Mutating a minibinder against a GyrI-like protein

The target is a GyrI-like domain-containing protein from Bacilli.

Target sequence: MEPRMTEREAFRIIGIKKSFHFDDEFGQSKEIHRFWRALDEDGTLDYLIGLSSGQIMGMIGATLSANEVTNQMDYLVAVEFKGNTPEDFIQHDVPAAKWAVFEVTGVVEEVVPQTWEKIYAQWLPTSDYELGDAPLLEVYKTRDPYSPKAKFEIWVPVK

Starting binder sequence: GPPTLFERIRQTAREISPLWARAIDLVEEFLDRYPQGHFVQAEAYIFERVPDPADQKAYRKYRPGVLMAFRALFFELN

The predicted pose of the binder on its target:
Amino acid sequence: MEPRMTEREAFRIIGIKKSFHFDDEFGQSKEIHRFWRALDEDGTLDYLIGLSSGQIMGMIGATLSANEVTNQMDYLVAVEFKGNTPEDFIQHDVPAAKWAVFEVTGVVEEVVPQTWEKIYAQWLPTSDYELGDAPLLEVYKTRDPYSPKAKFEIWVPVK
Amino acid sequence: GPPTLFERIRQTAREISPLWARAIDLVEEFLDRYPQGHFVQAEAYIFERVPDPADQKAYRKYRPGVLMAFRALFFELN
Repeated sequence: MEPRMTEREAFRIIGIKKSFHFDDEFGQSKEIHRFWRALDEDGTLDYLIGLSSGQIMGMIGATLSANEVTNQMDYLVAVEFKGNTPEDFIQHDVPAAKWAVFEVTGVVEEVVPQTWEKIYAQWLPTSDYELGDAPLLEVYKTRDPYSPKAKFEIWVPVK
Repeated sequence: GPPTLFERIRQTAREISPLWARAIDLVEEFLDRYPQGHFVQAEAYIFERVPDPADQKAYRKYRPGVLMAFRALFFELN
């Protein structure tokens, strides 16, 4: 599996942030999916997509940080945005970085975890790169991630 | 049955790097002794048994895979 390599200057993402605990690691991905569904059902995703501006086209799931001592992870459901952040949204400035971009197709619950396994356990260890400091990004290219035709990009910062 | 995530990572590590394979073996040893331990403690356990600074620096490349293996095995045991 070979990624597309790209370099980007710093860019802004805006959206809704939620913190998740790792105490029940298998429950975490269910909680993240419930978060996405709630934002879809209340119209927030459609509103964010309408604000989207920049190079990344689609909703972004961003893992901003993970704290292995407190077992907390900060997660942002966002879009790339150029301009002044609306009052109701959290902004995060993603630093300039080199990115390995992995394109995947399939049901989100199957292909995204499988791709992370391949990235961490196969691609990264055999590459010339180390994991960089910028957030991990999951870019949702299609409207229904539970479709077998759903398309994603996984953006891994490397150095 | 099919191999677990931990077993797949361990096999890959053995094919790629003795250092990575050693770190995975130490994760298993740590969790066998301390099944409710945290990754920070597992990493300290690894570094106590891999004291060469050059190896500790080289380990950074494999750290995401070691963390994934730790989580996989932790949830198998708990």

All structures and binding outcomes here are computed predictions, not experimental measurements.

Mutant 1. The mutation F75→Y was made in the starting design, which served as the first incumbent, or best design so far. F75, in binder helix 4, had rested against target loop residues D24, E25 and F26. Predicted affinity was essentially unchanged, and the incumbent stayed. The tyrosine lay against D24 alone, so the added hydroxyl apparently brought no net benefit.

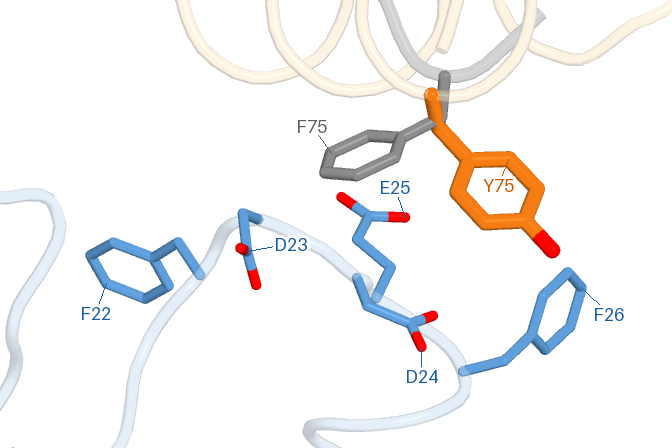
F75→Y near target F22 and D23 to F26, with the old side chain in gray, the new one in orange and target residues in blue. The close-ups each come from a single predicted structure, whose polar contacts are dashed; only those that persist from model to model count as bonds in the text.

Mutant 2. M68→G removed a helix 4 side chain that had nestled against W116, E117 and Y120 of a target helix. The mutant was a far poorer predicted binder and was discarded. It could not be placed reliably on the target. Glycine probably left the aromatic patch uncovered, and its flexibility may also have weakened the binder helix.

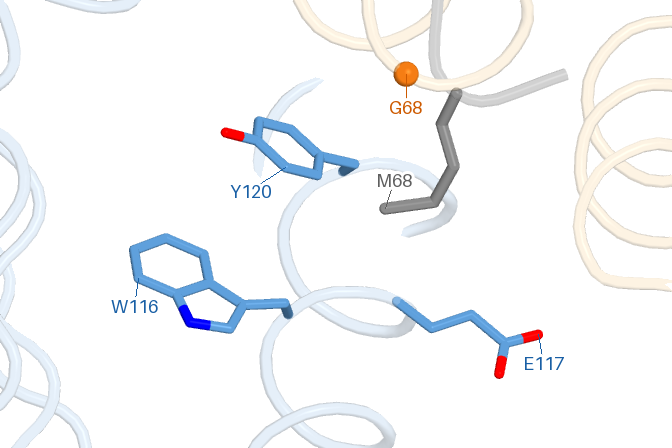
M68→G with target W116, E117 and Y120.

Mutant 3. In F39→H + G65→I, the original F39 of helix 3 had leaned on target E68, while G65 of helix 4 had grazed target Y120. The pair was predicted to impair binding severely and was dropped. No dependable binding arrangement emerged. Isoleucine may have crowded a space that suited glycine, or histidine may have been too polar for its site; the effects could not be separated.

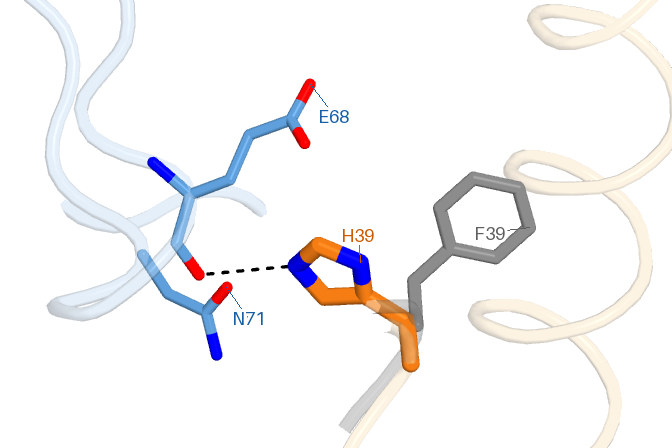
F39→H with target E68 and N71.

Mutant 4. P64→L + F75→Q altered two positions in helix 4. P64 had sat among target Y120, L124 and L131, and F75 against target D24 to F26. Predicted affinity fell, so the incumbent was retained. Leucine kept Y120 and L131 but lost L124, and glutamine only brushed target D23. Binder I9 and M68 gained contacts, whereas L5, I16 and K61 lost some. The larger leucine may have seated the helix differently, though glutamine could also have contributed.

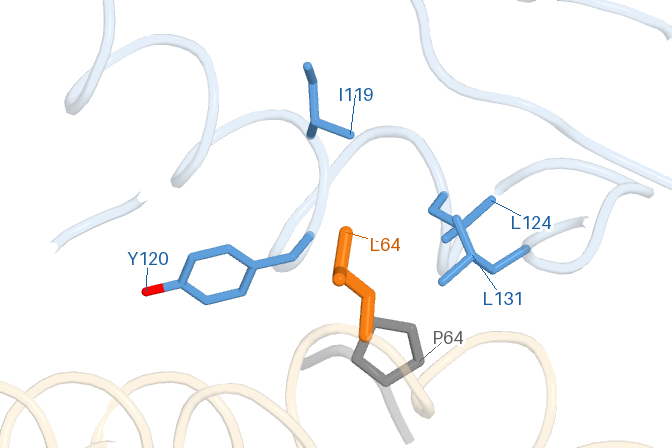
P64→L with target I119, Y120, L124 and L131.

Mutant 5. F75→K put a positive charge in place of the ring that lay along target D24, E25 and F26. The mutant was predicted to bind about as well as the incumbent and did not replace it. Lysine formed a salt bridge with D24, and binder M68 reached target F26. In this background, the charge pair may have roughly offset the lost aromatic packing.

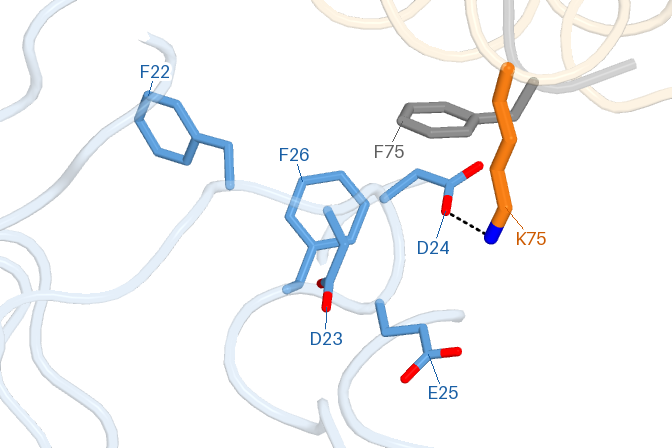
F75→K with target F22 and D23 to F26.

Mutant 6. Y62→H exchanged a helix 4 ring that had pressed against target P125. This was a better predicted binder and became the incumbent. Histidine made only glancing contact with P125, but binder L5 now met target E25 and F26, and a hydrogen bond from binder K61 moved from the target backbone at P125 to that at L124. The smaller ring perhaps let the binder settle more comfortably, since its own contact did not explain the gain.

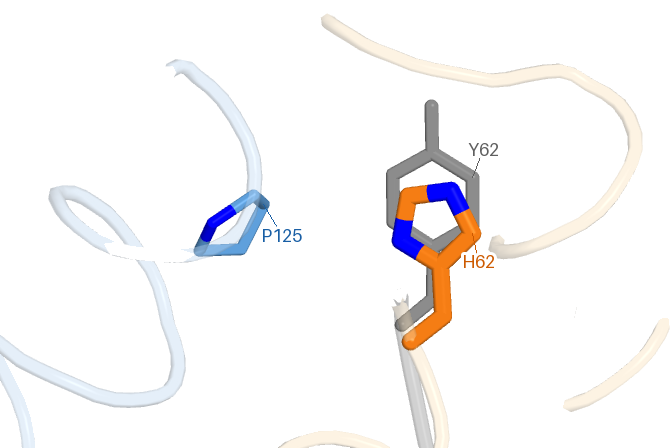
Y62→H with target P125.

Mutant 7. F39→V + K61→L came next. In the new incumbent, binder F39 only skimmed target E68, while K61 lay against target P125 and hydrogen-bonded to the backbone of L124, S127 and Y129. The combination was computed to be strongly unfavorable and was rejected. The position of the binder became uncertain. Lysine can donate hydrogen bonds to the carbonyls exposed at the end of a helix, and leucine cannot. That was a plausible cause, although valine may have shared the blame.

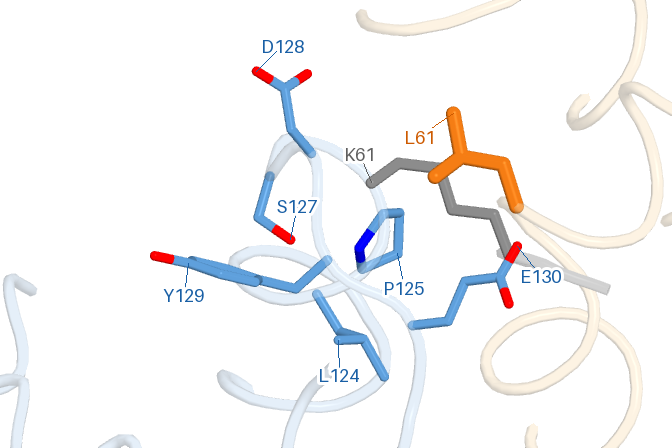
K61→L with target L124, P125 and S127 to E130.

Mutant 8. F75→K was tried again, now alongside H62, in a design where F75 contacted target D23 and D24. Predicted affinity dropped sharply, and F75 was kept. Lysine made salt bridges with D24 and E25, but binder L5 lost target E25 and F26, and binder R60 lost its salt bridge with target E130. Those losses may have outweighed the new charge pairs. A mutation's effect in one background was thus a poor guide to its effect in another.

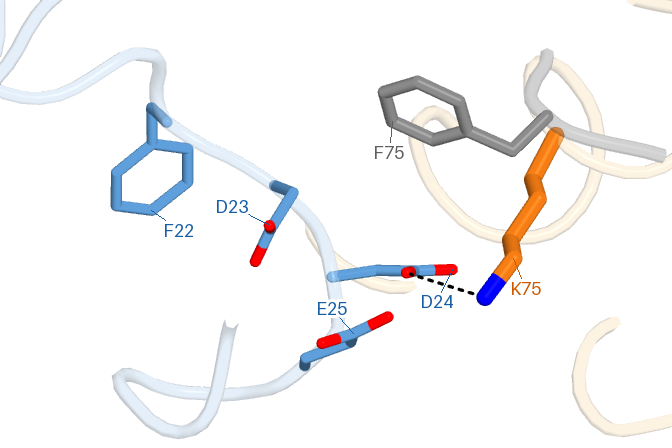
F75→K in the H62 background, with target F22, D23, D24 and E25.

Mutant 9. I9→V + H38→N shortened two side chains. I9, in helix 1, had been at the edge of contact with target A121. H38, in a binder loop, had rested on target V69 and hydrogen-bonded to its backbone. The mutant was predicted to bind more tightly, and both mutations were carried forward. Valine remained marginal to A121, and asparagine kept the V69 contact without the hydrogen bond. Binder F75 gained target F22, while binder M68 lost target W116. These contacts offered no clear explanation, and neither mutation could be credited alone.

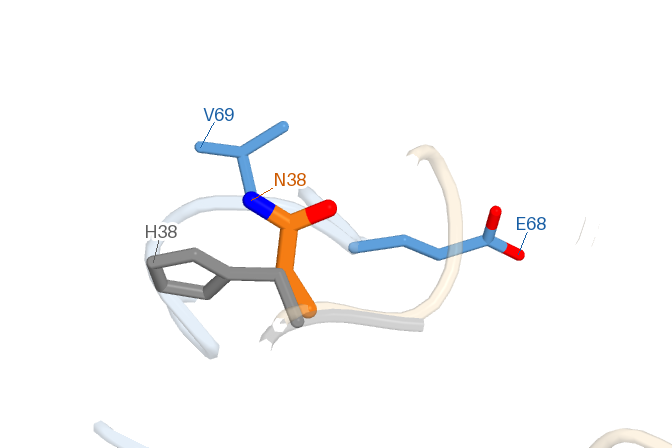
H38→N with target E68 and V69.

Mutant 10. R8→G removed the helix 1 arginine that formed a salt bridge with target E117. The result was a much poorer predicted binder, which was set aside. Glycine made no lasting contact with the target, and binder F75 lost target F22. New contacts from binder V40 and M68 did not compensate. The lost charge pair was the likely cause, perhaps compounded by a less stable helix.

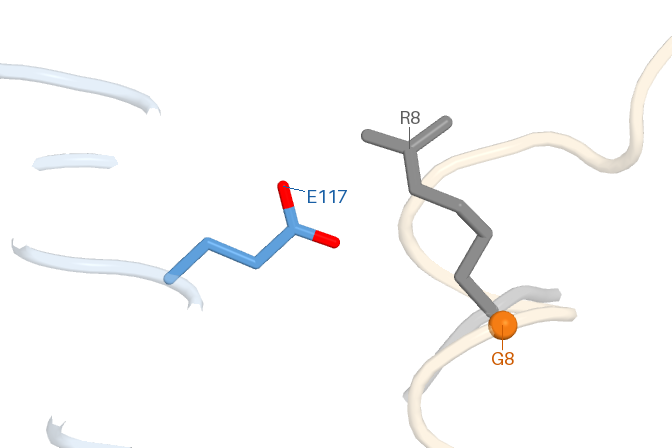
R8→G with target E117.

Mutant 11. F39→L replaced the binder ring lying against target E68 with an aliphatic side chain. It was predicted to impair binding and was not adopted. Leucine touched target F22 and E68, and its backbone hydrogen-bonded to E68 and N71. Other contacts were rearranged, with binder L5 and R71 losing target E25 and binder I16 losing target T126. A richer local network seemed to come at the expense of fit elsewhere.

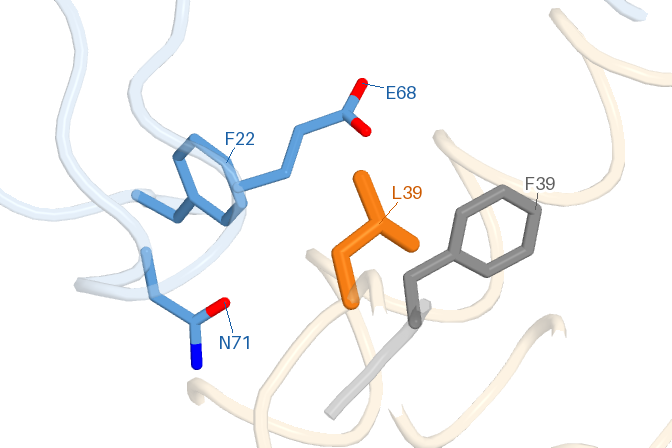
F39→L with target F22, E68 and N71.

Mutant 12. I16→L swapped isomers in helix 1, where isoleucine had contacted target T126. The mutant was predicted to bind more weakly, so I16 stayed. Leucine still touched T126, and the contacts did not account for the difference. Side-chain shape may have mattered, since the two residues are similarly hydrophobic.

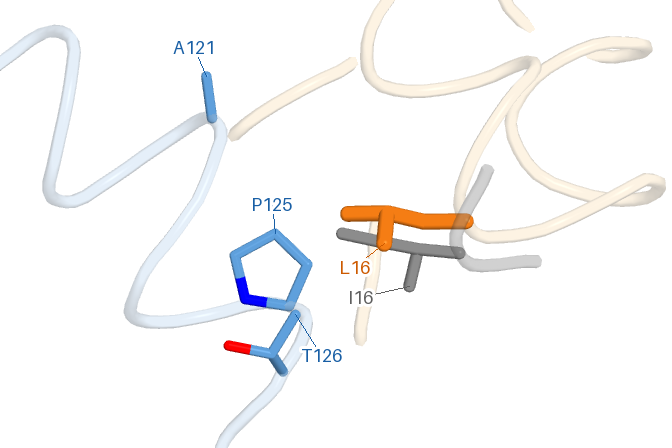
I16→L with target A121, P125 and T126.

Mutant 13. N38→D introduced a negative charge at the binder loop position resting on target V69. Predicted affinity fell steeply, and N38 was retained. Aspartate preserved the V69 contact. Binder R71 gained a hydrogen bond to target N71 but, like binder L5, lost target E25. Because aspartate and asparagine are nearly the same size, charge was the probable cause: a carboxylate would be poorly suited beside hydrophobic V69 and acidic E68 of the target.

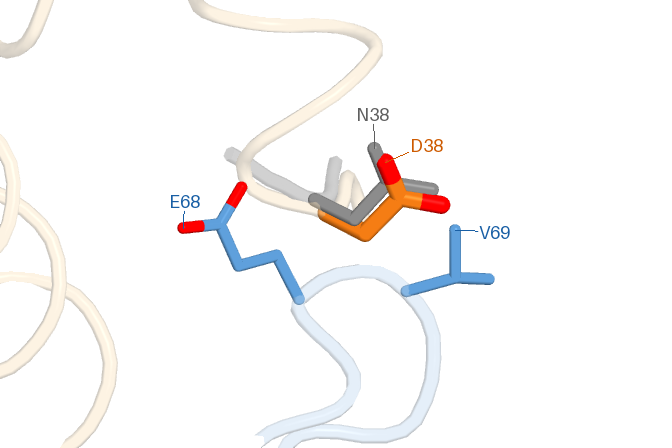
N38→D with target E68 and V69.

Mutant 14. R71→Y + A72→I changed neighbors in helix 4. R71 had extended along target F22, E25 and G27, while A72 had just reached E25. Together they were computed to be highly unfavorable, and neither was kept. Tyrosine retained F22 and hydrogen-bonded to target N71, and isoleucine grazed target D24 and F26. Binder residues 38 to 40 gained contacts, but L5 and K61 lost some. Removing a positive charge near the acidic loop, adding bulk beside it, or both may have been responsible.

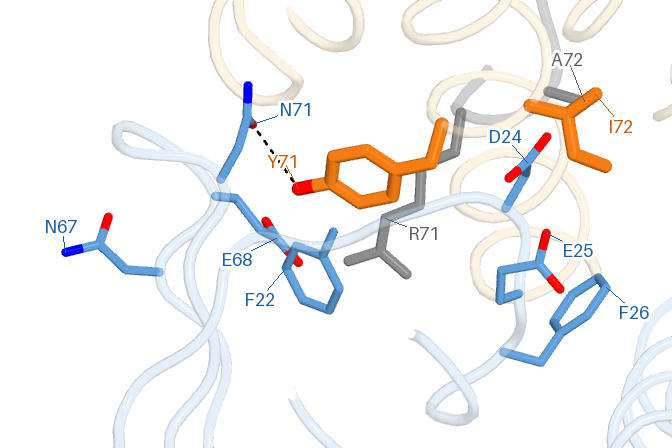
R71→Y + A72→I with target F22, D24, E25, F26, N67, E68 and N71.

Mutant 15. R63→Y + P64→F placed two aromatic rings in helix 4. R63 had formed a salt bridge with target E68, and P64 had fitted against target Y120, L124 and L131. The mutant was predicted to bind far more weakly and was discarded. Tyrosine found no stable partner, and phenylalanine lost L124, as leucine had at this position. Binder R71 took up a salt bridge with E68 without rescuing the design. Either the missing arginine or the larger residue at 64 could have been costly.

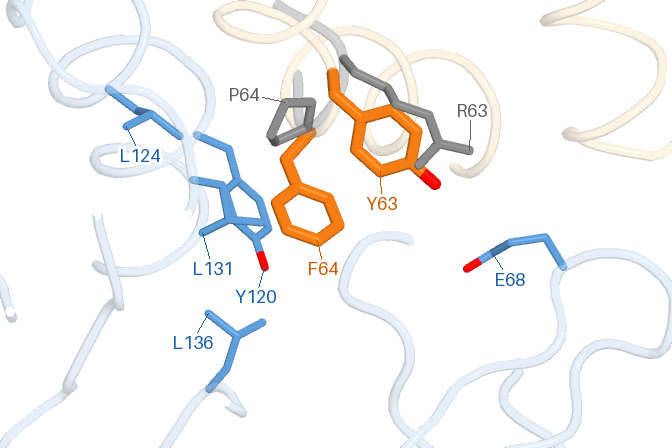
R63→Y + P64→F with target E68, Y120, L124, L131 and L136.

Mutant 16. W20→M replaced a helix 2 indole that had covered target A121 and P125. Predicted affinity rose, and this mutant took over as the incumbent. Methionine kept both contacts, while binder V9 and T12 closed onto A121 and binder R8 added packing against target E117. Binder L5 gave up target E25 and F26, and K61 its bond to the target L124 backbone. The slimmer, flexible side chain probably let helix 1 sit closer to the target helix.

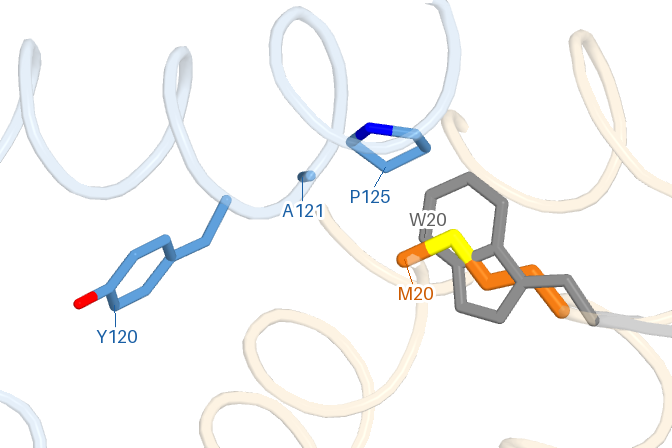
W20→M with target Y120, A121 and P125.

Mutant 17. R63→V, on its own, removed the binder arginine paired with target E68. It was predicted to impair binding greatly, and the incumbent stood. Valine made no persistent target contact, and the binder shifted, losing packing at R8, V40 and R60. This suggested that the salt bridge helped fix the orientation of the whole binder, consistent with the outcome when tyrosine occupied this position.

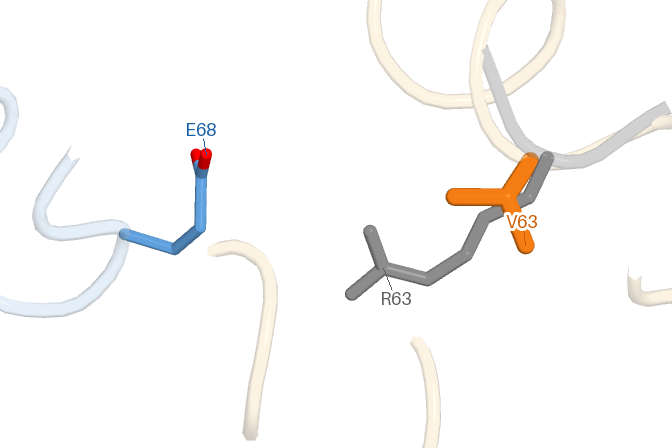
R63→V with target E68.

Mutant 18. P64→D + A72→G altered the binder proline seated among target Y120, L124 and L131 and an alanine that lightly brushed target D24. The mutant was a far poorer predicted binder and was rejected. Aspartate lost L124, while glycine remained close to D24. Binder K61 gained hydrogen bonds to the target backbone, but T12, M20 and R60 lost contacts. A charge in a hydrophobic site was a likely liability, though glycine may also have loosened helix 4.

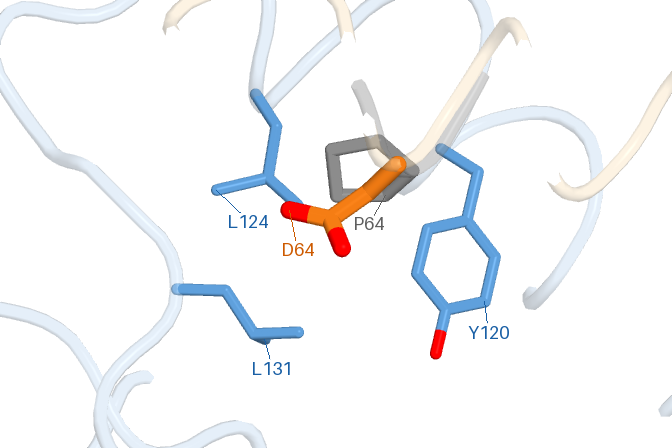
P64→D with target Y120, L124 and L131.

The best design was mutant 16, which carried I9→V + W20→M + H38→N + Y62→H. It was a far better predicted binder than the starting design, and its interface was modelled with confidence.

Final binder sequence: GPPTLFERVRQTAREISPLMARAIDLVEEFLDRYPQGNFVQAEAYIFERVPDPADQKAYRKHRPGVLMAFRALFFELN

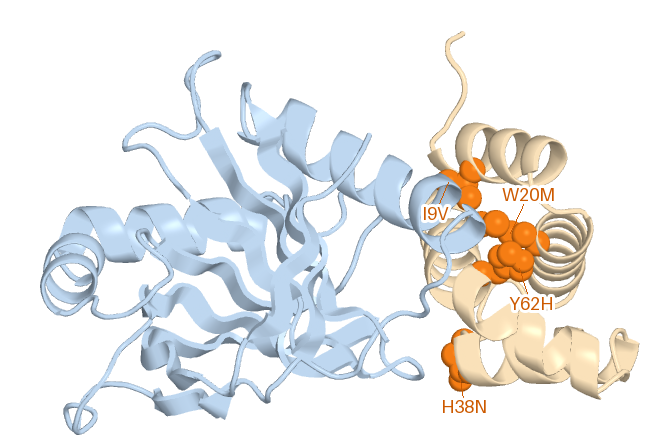
The final complex, with the target in pale blue, the binder in pale orange and side chains that differ from the start as orange spheres.

The predictions favored a binder that covered the target surface from W116 to L131 with closely fitting nonpolar side chains. Binder M68 supplied a long hydrophobic chain against target W116 and Y120. Compact P64 filled the site at target Y120, L124 and L131; every replacement lost L124, although each came with a second mutation. Around target A121, P125 and T126, the preferred binder residues were methionine over tryptophan at 20, histidine over tyrosine at 62 and isoleucine over leucine at 16.

Around that patch, the predictions favored positive side chains with specific partners: binder R8 with target E117, binder R63 with target E68 and, less certainly, binder K61 with the target backbone near P125 and S127. Beside target E68 and V69, they favored phenylalanine at binder position 39 and a neutral residue at 38. Neither tyrosine nor lysine improved on binder F75 at the acidic target loop around D24.

The changes to avoid, on these predictions, were glycine at binder position 8 or 68, loss of the arginine at 63, a negative charge at 38, and probably bulk or charge at 64. New hydrogen bonds and salt bridges did not ensure tighter predicted binding when contacts elsewhere were lost.